The target is a NusB/RsmB/TIM44 domain-containing protein from Mycoplasmatota.

Target sequence: MQNRRQFRLGIINVLYRYELMDQKINVNELFDSESNLSNEQFSHLEKIAKNYDFYKKAVSQFLKEGWSWERISPLIRAILINGAHELMSIEPKIIINESVEITKYYFEDEKNFYKMVNAILEKVYKFFVINEVILKKQD

Starting minibinder sequence: MGKRTQKLMNKLAKKVGDHFEETQKNHPKLMKIVFKFADRILEILKKIREAAKNGDITKEEEAEFQKLADKAEEDFLAEFKAAIEKEKQ

Backbone model:
């Protein structure tokens, strides 16, 4: 049984490979070739694949001036896409903290990366609430 | 995308991911060396995609890209092994 961190790292590893290739996720190919992913991880990736363009658009609108999606590390793209997806259903404090910690896990000497992930995902959450994509959690 | 191209790109991307997982698990202080390798593979993947824009790559092209990827991995492993030895000291 995977803990939630290991579950997310597995998701992010797959997303990373497709970002490296500059290709959309092919879930059928993953199902045929990946024996180490759980059924829950396949379902998670399937939902991301169906909504990828939405998550990419949501994240991209909050990049700093002068930055484009193509300039972002493929691994950071993977973290941001999964984070945007999980913000649809999980407490934002939890998802943002996990995404920042995963960024620190991979990029421990690069403070700008996890600060960027934090700032972008906070804005994506607010965007989802303002546009009624999700309901704001009661304070 | 052609079958040969897709198979090669999947192989190279997976190799990067595998080294990421192994290094983070066993030698997290050495992740910068893996990022160097990943950057080289990313550039190779871009070249493969460009070569395949009008159809599947040839066997000759596949072999040349594999050579570049093998060299990148050889350089990574050499740097990685040297860094592990320094950690022991």
């Amino acid at each position: 049984m995977q803990n939630r961190r290991q579950f997310r790292l597995g998701i992010i590893n797959v997303l990373y490979r497709y970002e490296l290739m500059d290709q959309k996720i092919n879930v059928n190919e993953l199902f045929d070739s990946e024996s180490n992913l759980s059924n829950e991880q396949f379902s998670h990736l399937e939902k991301i694949a169906k909504n990828y363009d939405f998550y990419k658009k949501a994240v991209s609108q909050f990049l700093k001036e002068g930055w484009s999606w193509e300039r972002i590390s493929p691994l950071i793209r993977a973290i941001l896409i999964n984070g945007a997806h999980e913000l649809m259903s999980i407490e934002p404090k939890i998802i943002i903290n996990e995404s920042v910690e995963i960024t620190k896990y991979y990029f421990e000497d690069e403070k700008n990366f996890y600060k960027m992930v934090n700032a972008i995902l906070e804005k994506v959450y607010k965007f989802f609430v303002i546009n009624e994509v999700i309901l704001k959690k009661q304070d | 995308m052609g079958k040969r191209t897709q198979k090669l790109m999947n192989k190279l991307a997976k190799k990067v991911g595998d080294h990421f997982e192994e290094t983070q698990k066993n030698h997290p202080k050495l992740m910068k060396i893996v990022f160097k390798f990943a950057d080289r593979i990313l550039e190779i993947l871009k070249k493969i995609r460009e070569a395949a824009k009008n159809g599947d790559i040839t066997k000759e092209e596949e072999a040349e890209f594999q050579k570049l990827a093998d060299k990148a991995e050889e350089d990574f492993l050499a740097e990685f092994k040297a860094a592990i030895e320094k950690e022991k000291q």

All structures here are computed, so every effect on binding is a prediction rather than a measurement.

The first variant, K29Q, changes a binder loop lysine that has no lasting contact with the target. Its predicted interaction keeps roughly the strength of the starting design, which remains the reference. The glutamine only grazes the target's E108, probably too lightly to matter.

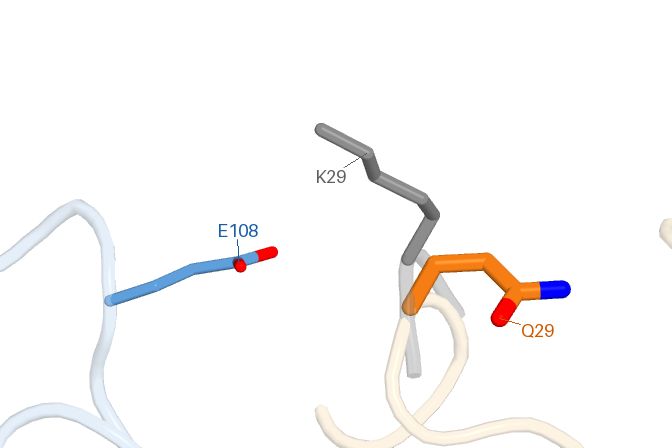
K29Q beside target E108, with the old side chain in gray, the new one in orange and the target in blue. Each close-up shows one of several predicted models, with close polar atoms joined by dashes; a bond that most other predictions lack is treated as absent in the text.

M31E/L45E changes two residues on the binder's second helix: M31, which rests against target Y106, and L45, which rests against target L20. Predicted binding goes down sharply. The variant has no reliable placement on the target. Two hydrophobic contacts have been traded for negative charges, a likely cost, though this pair alone cannot divide the blame.

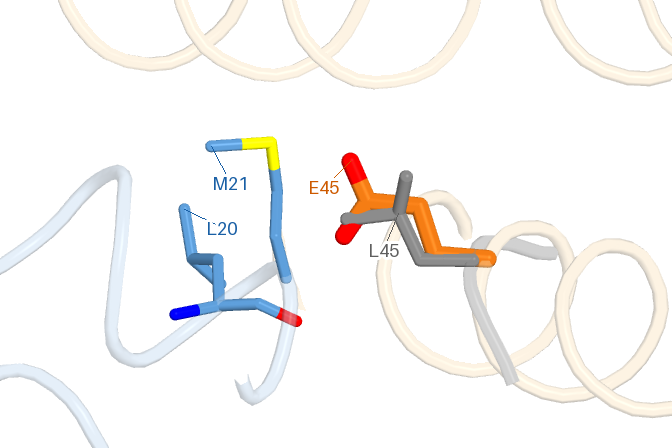
L45E near target L20 and M21, with the double variant laid onto the reference's pose.

Q6R/A63K replaces a first-helix glutamine that hydrogen-bonds to target Q23 and a third-helix alanine with no regular target contact. The expected affinity trails the reference by a wide margin. R6 keeps the hydrogen bond and adds a salt bridge to target E29. Binder N10 gains contacts with target R17 and M21, while binder K32 loses its salt bridge to target D109. These changes do not explain so large a drop.

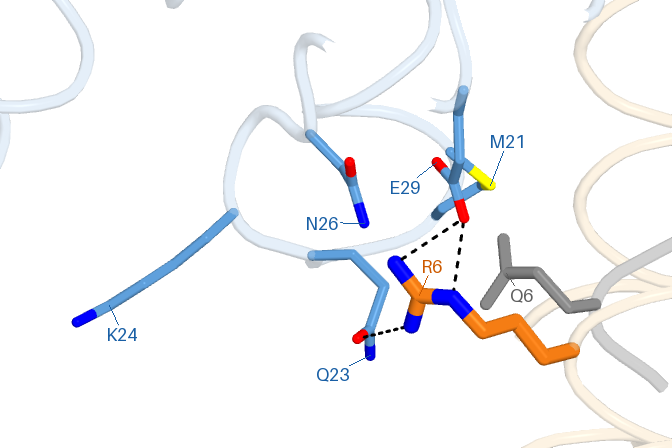
Q6R among target M21, Q23, K24, N26 and E29.

L45E alone alters the second-helix leucine that meets target L20. Modeled binding deteriorates severely, and no dependable bound arrangement emerges. This mutation is therefore damaging without M31E, probably because a carboxylate gives up water to sit against a leucine and gets no polar partner in return.

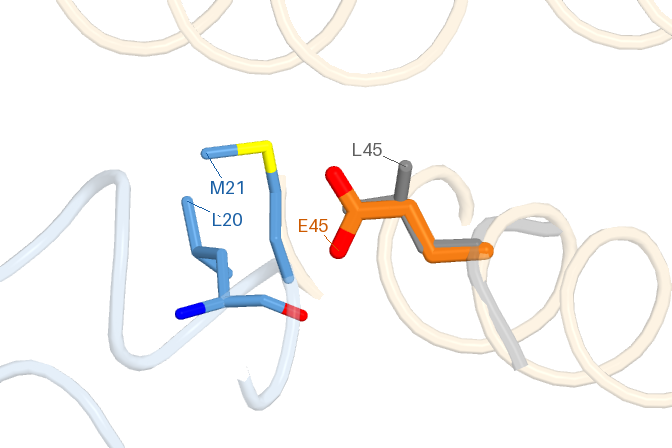
L45E near target L20 and M21, with the single variant overlaid on the reference's pose.

Q24W puts tryptophan on the first helix, where glutamine lies against target Y105. The predicted interaction loses much of its strength against the reference. The binder's position becomes uncertain, and one possibility is that the rigid indole needs more room than this site offers.

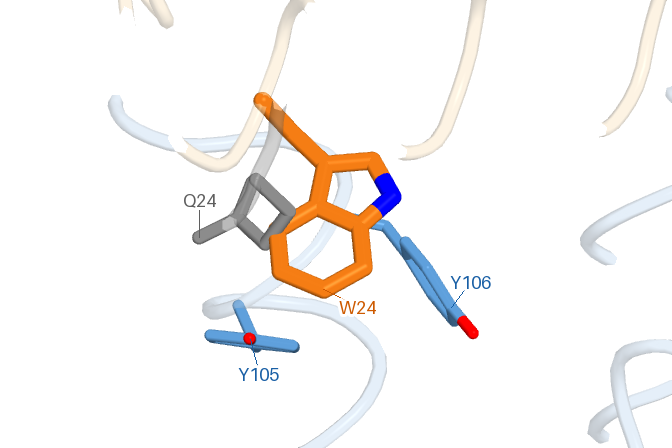
Q24W beside target Y105 and Y106.

M9F swaps the first-helix methionine that touches target M21 for phenylalanine. Computed binding goes down steeply. The ring still reaches M21, while binder R49 loses its packing against target D22. A flexible chain may fit here better than a flat ring, though the contacts explain little of the size of the loss.

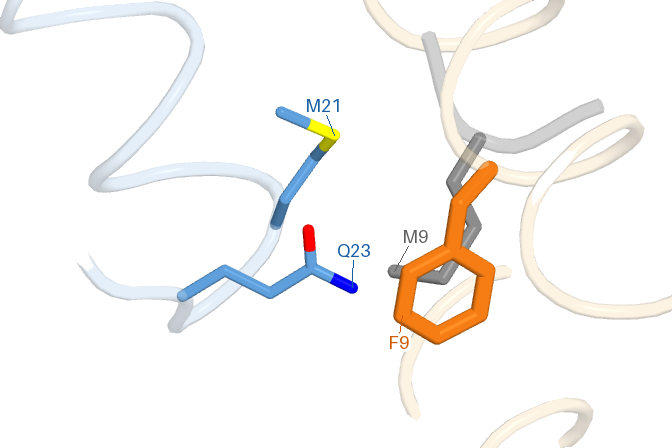
M9F next to target M21 and Q23.

L45P places proline in the second helix, at the leucine contacting target L20. The predicted affinity falls far short of the reference, and the complex has no well-defined arrangement. Proline lacks the backbone NH that a helix uses for hydrogen bonding, so it may distort the helix as well as remove the leucine's contact.

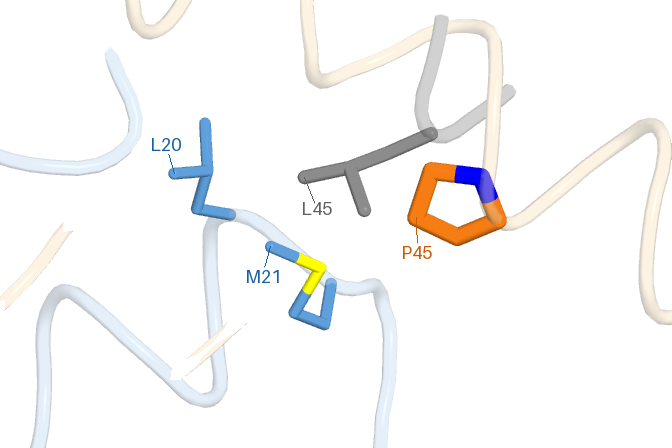
L45P opposite target L20 and M21.

N10V replaces a first-helix asparagine that hydrogen-bonds to target E29. Modeled binding deteriorates. The valine leans on target M21, and binder Q6 picks up a hydrogen bond to E29. Apparently neither makes up for the asparagine, and valine's modest liking for helices may add to the cost.

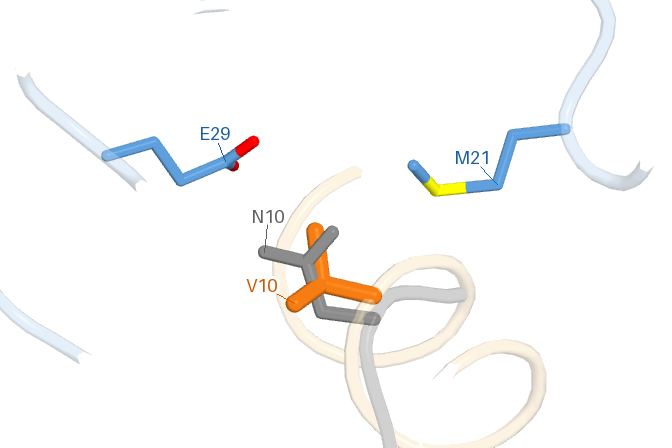
N10V with target M21 and E29.

Q6F/Q24M makes two first-helix glutamines hydrophobic: Q6, hydrogen-bonded to target Q23, and Q24, in contact with target Y105. The interaction is predicted to be far weaker than the reference's. The binder cannot be placed with confidence. Phenylalanine cannot supply the glutamine's hydrogen bond, but either mutation could be responsible.

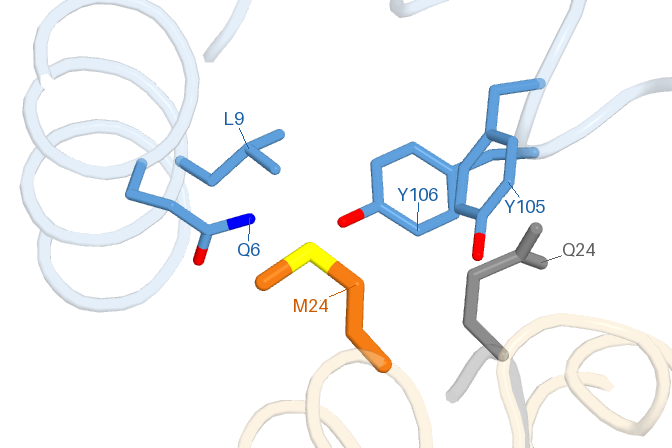
Q24M with the target's Q6, L9, Y105 and Y106.

A38R lengthens a second-helix alanine that only brushes target Y16. Predicted binding goes down heavily, leaving no trustworthy picture of the new contacts. A long, charged side chain is plausibly hard to accommodate among nearby target residues such as Y16, L20 and L75.

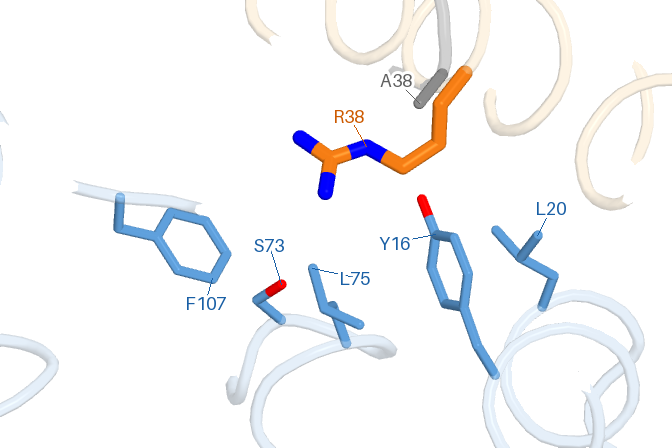
A38R among target Y16, L20, S73, L75 and F107.

M9K puts lysine at the first-helix methionine that sits against target M21. The computed affinity lags far behind the reference, and the binding geometry is unresolved. Lysine is flexible like methionine but ends in a charge. Together with M9F, this suggests that the site needs both a nonpolar surface and a suitable shape.

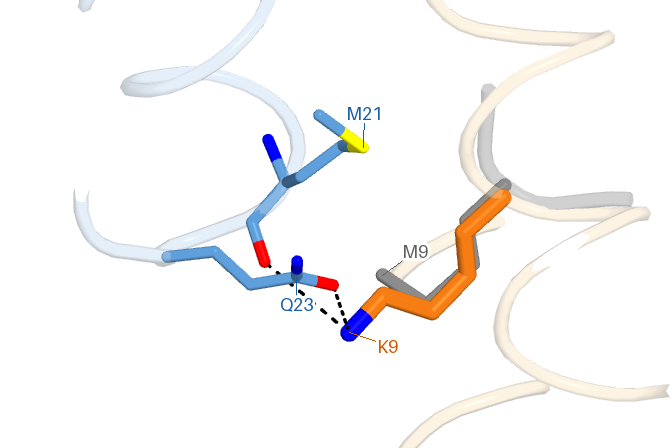
M9K next to target M21 and Q23.

L42F enlarges a second-helix leucine nestled against target L20 and P74. Modeled binding worsens. Phenylalanine touches the same two residues, so the contacts give no clear cause, although the ring may fit less comfortably than a branched leucine.

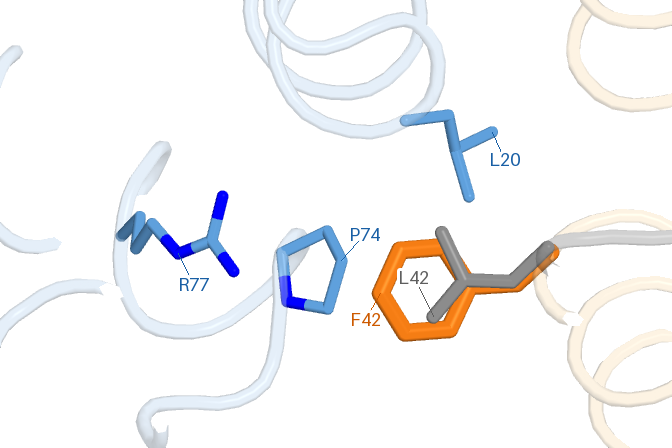
L42F beside target L20, P74 and R77.

F20G removes a first-helix ring that contacts target Y16, L75 and Y106. The predicted interaction loses a great deal of strength against the reference. Glycine makes no lasting contact, and a new hydrogen bond from binder Q24 to target Y105 does not compensate. The likely costs are an uncovered hydrophobic patch and a floppier helix.

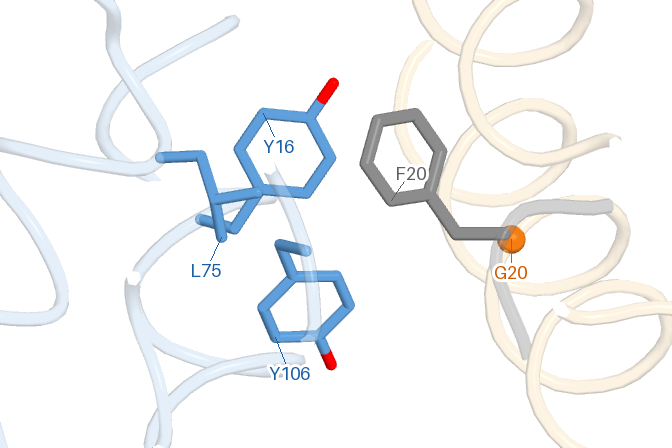
F20G facing target Y16, L75 and Y106.

Q24L/A38L installs leucines at the first-helix glutamine touching target Y105 and the second-helix alanine skimming target Y16. Computed binding goes down by a large margin. No convincing placement is found for the binder. Branched hydrophobic side chains may crowd either site, but the two effects cannot be separated.

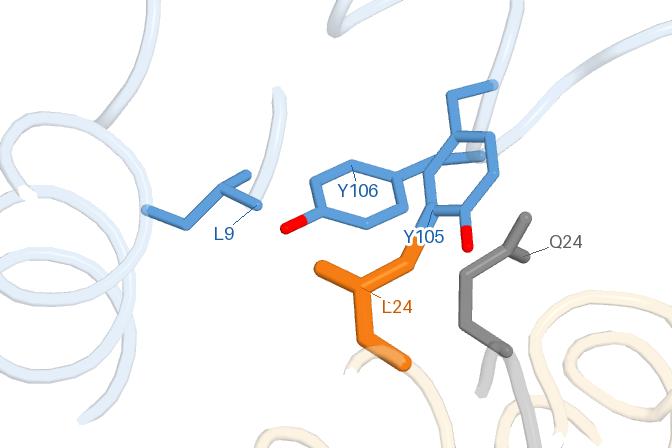
Q24L near target L9, Y105 and Y106.

A38Q puts glutamine at that same second-helix alanine, just within reach of target Y16. The predicted affinity exceeds that of the reference, and this variant becomes the new reference. Q38 hydrogen-bonds to Y16 and settles against both Y16 and target L20, although the salt bridge from binder K32 to target D109 is lost. Glutamine seems to fill the space while offering the tyrosine a neutral polar partner, a combination that neither arginine nor leucine provides.

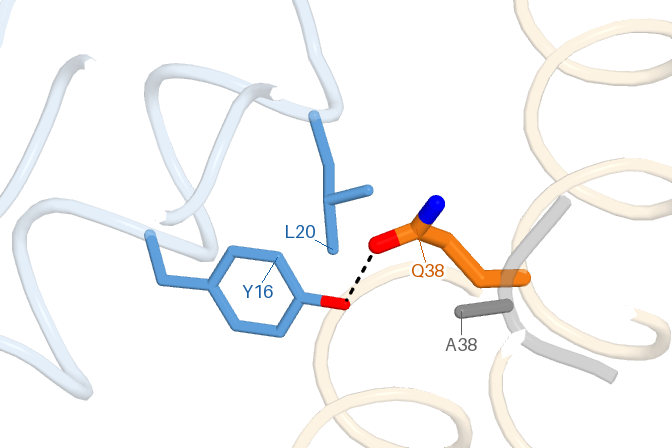
A38Q with target Y16 and L20.

Q24F/L45M is built on A38Q. In this reference, binder Q24 touches target Y105 and Y106 and hydrogen-bonds to the backbone of Y105, while binder L45 meets target L20. Modeled binding deteriorates greatly. F24 touches both tyrosines without the hydrogen bond, and M45 contacts target M21 instead of L20. Extra bulk at 24, the shifted contact at 45, or both could account for the loss.

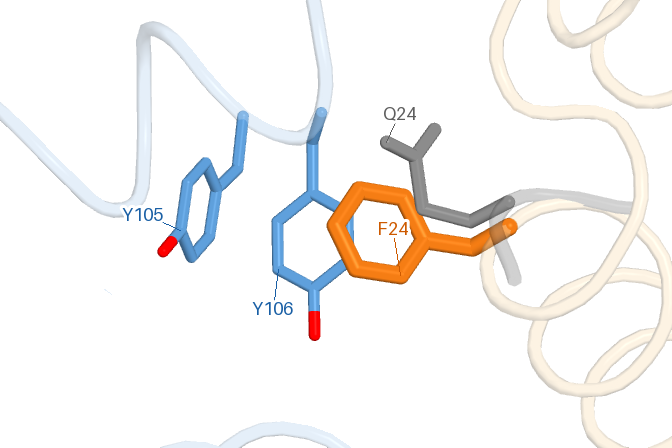
Q24F beside target Y105 and Y106.

Q24A/V34F shortens the glutamine lying against target Y105 and Y106 and enlarges a second-helix valine with no persistent target contact. The predicted interaction gains strength over the reference, so both mutations are carried forward with A38Q. A24 touches Y106 and hydrogen-bonds to Y105 through its own backbone, while F34 reaches target Y16. Binder F20 adds a contact with target N13 and binder F35 one with target L75, while binder A13 loses target R17. A smaller residue at 24 may let the helices settle, and the new ring may add useful surface, but neither mutation is tested alone.

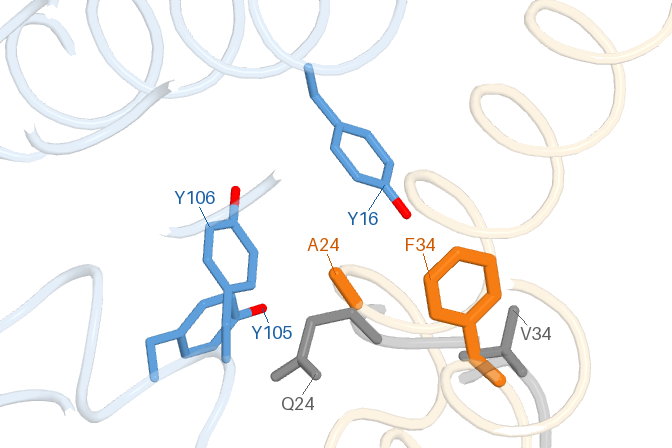
Q24A/V34F with target Y16, Y105 and Y106.

F35W expands a second-helix ring that lies against target L75 and F107. Predicted binding stays about where it is, and the reference keeps F35. Tryptophan holds both contacts and adds target Y106, suggesting that there is room for a larger aromatic but little reward for it.

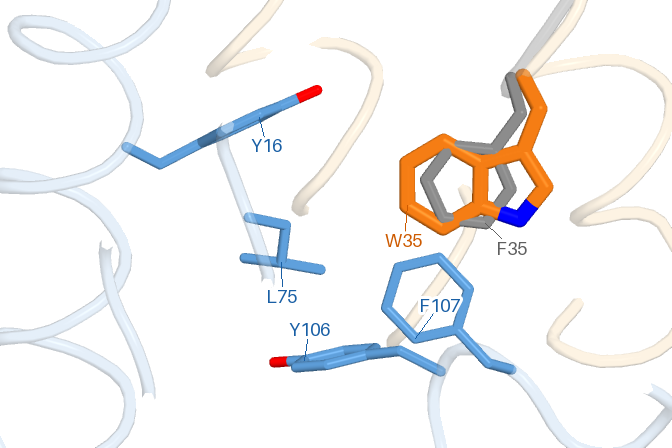
F35W among target Y16, L75, Y106 and F107.

F20L trims the first-helix phenylalanine that now touches target N13, Y16, L75 and Y106. The expected affinity exceeds that of the reference, and the mutation is kept. Leucine retains all those partners except N13, which now hydrogen-bonds to the backbone of binder G17. Binder A13 regains target R17, although binder K14 comes close to that like charge and binder A24 loses its hydrogen bond to target Y105. Read alongside F20G, this suggests that the site needs hydrophobic filling, and that leucine supplies it while letting the helix sit more snugly.

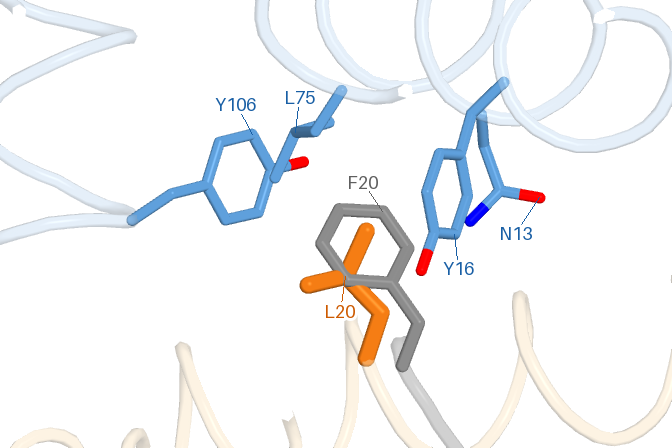
F20L with target N13, Y16, L75 and Y106.

The best design overall carries F20L/Q24A/V34F/A38Q and is predicted to bind far better than the start, with a confidently modeled interface.

Final sequence: MGKRTQKLMNKLAKKVGDHLEETAKNHPKLMKIFFKFQDRILEILKKIREAAKNGDITKEEEAEFQKLADKAEEDFLAEFKAAIEKEKQ

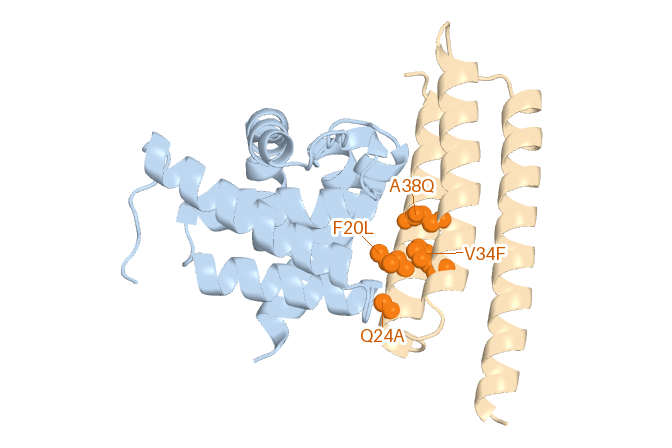
The whole final complex, with the target in pale blue, the binder in pale orange and side chains that differ from the start as orange spheres.

For this target, the predictions favor two helices that cover its Y16, L20, M21, P74, L75, Y106 and F107 with closely fitted, mostly nonpolar side chains. On the binder, that means leucines at 20, 42 and 45, methionine at 9, and phenylalanine or tryptophan at 35, supported by A13 and V16. Position 38 does best with glutamine, which both touches and hydrogen-bonds to target Y16. Alanine at 24 and phenylalanine at 34 are favored as a pair, although F34 is not among the final design's steady contacts.

Polar contacts surround this patch in the final model: binder Q6 with target Q23, binder N10 with target E29, binder E21 with target Y106, and binder R49 with target D22. The predictions favor keeping asparagine at 10 and avoiding the charged residues tried at 9, 38 and 45, large rings at 9, 24 and 42, glycine at 20 and proline at 45. Across these positions, a side chain's fit appears to matter more than its bulk.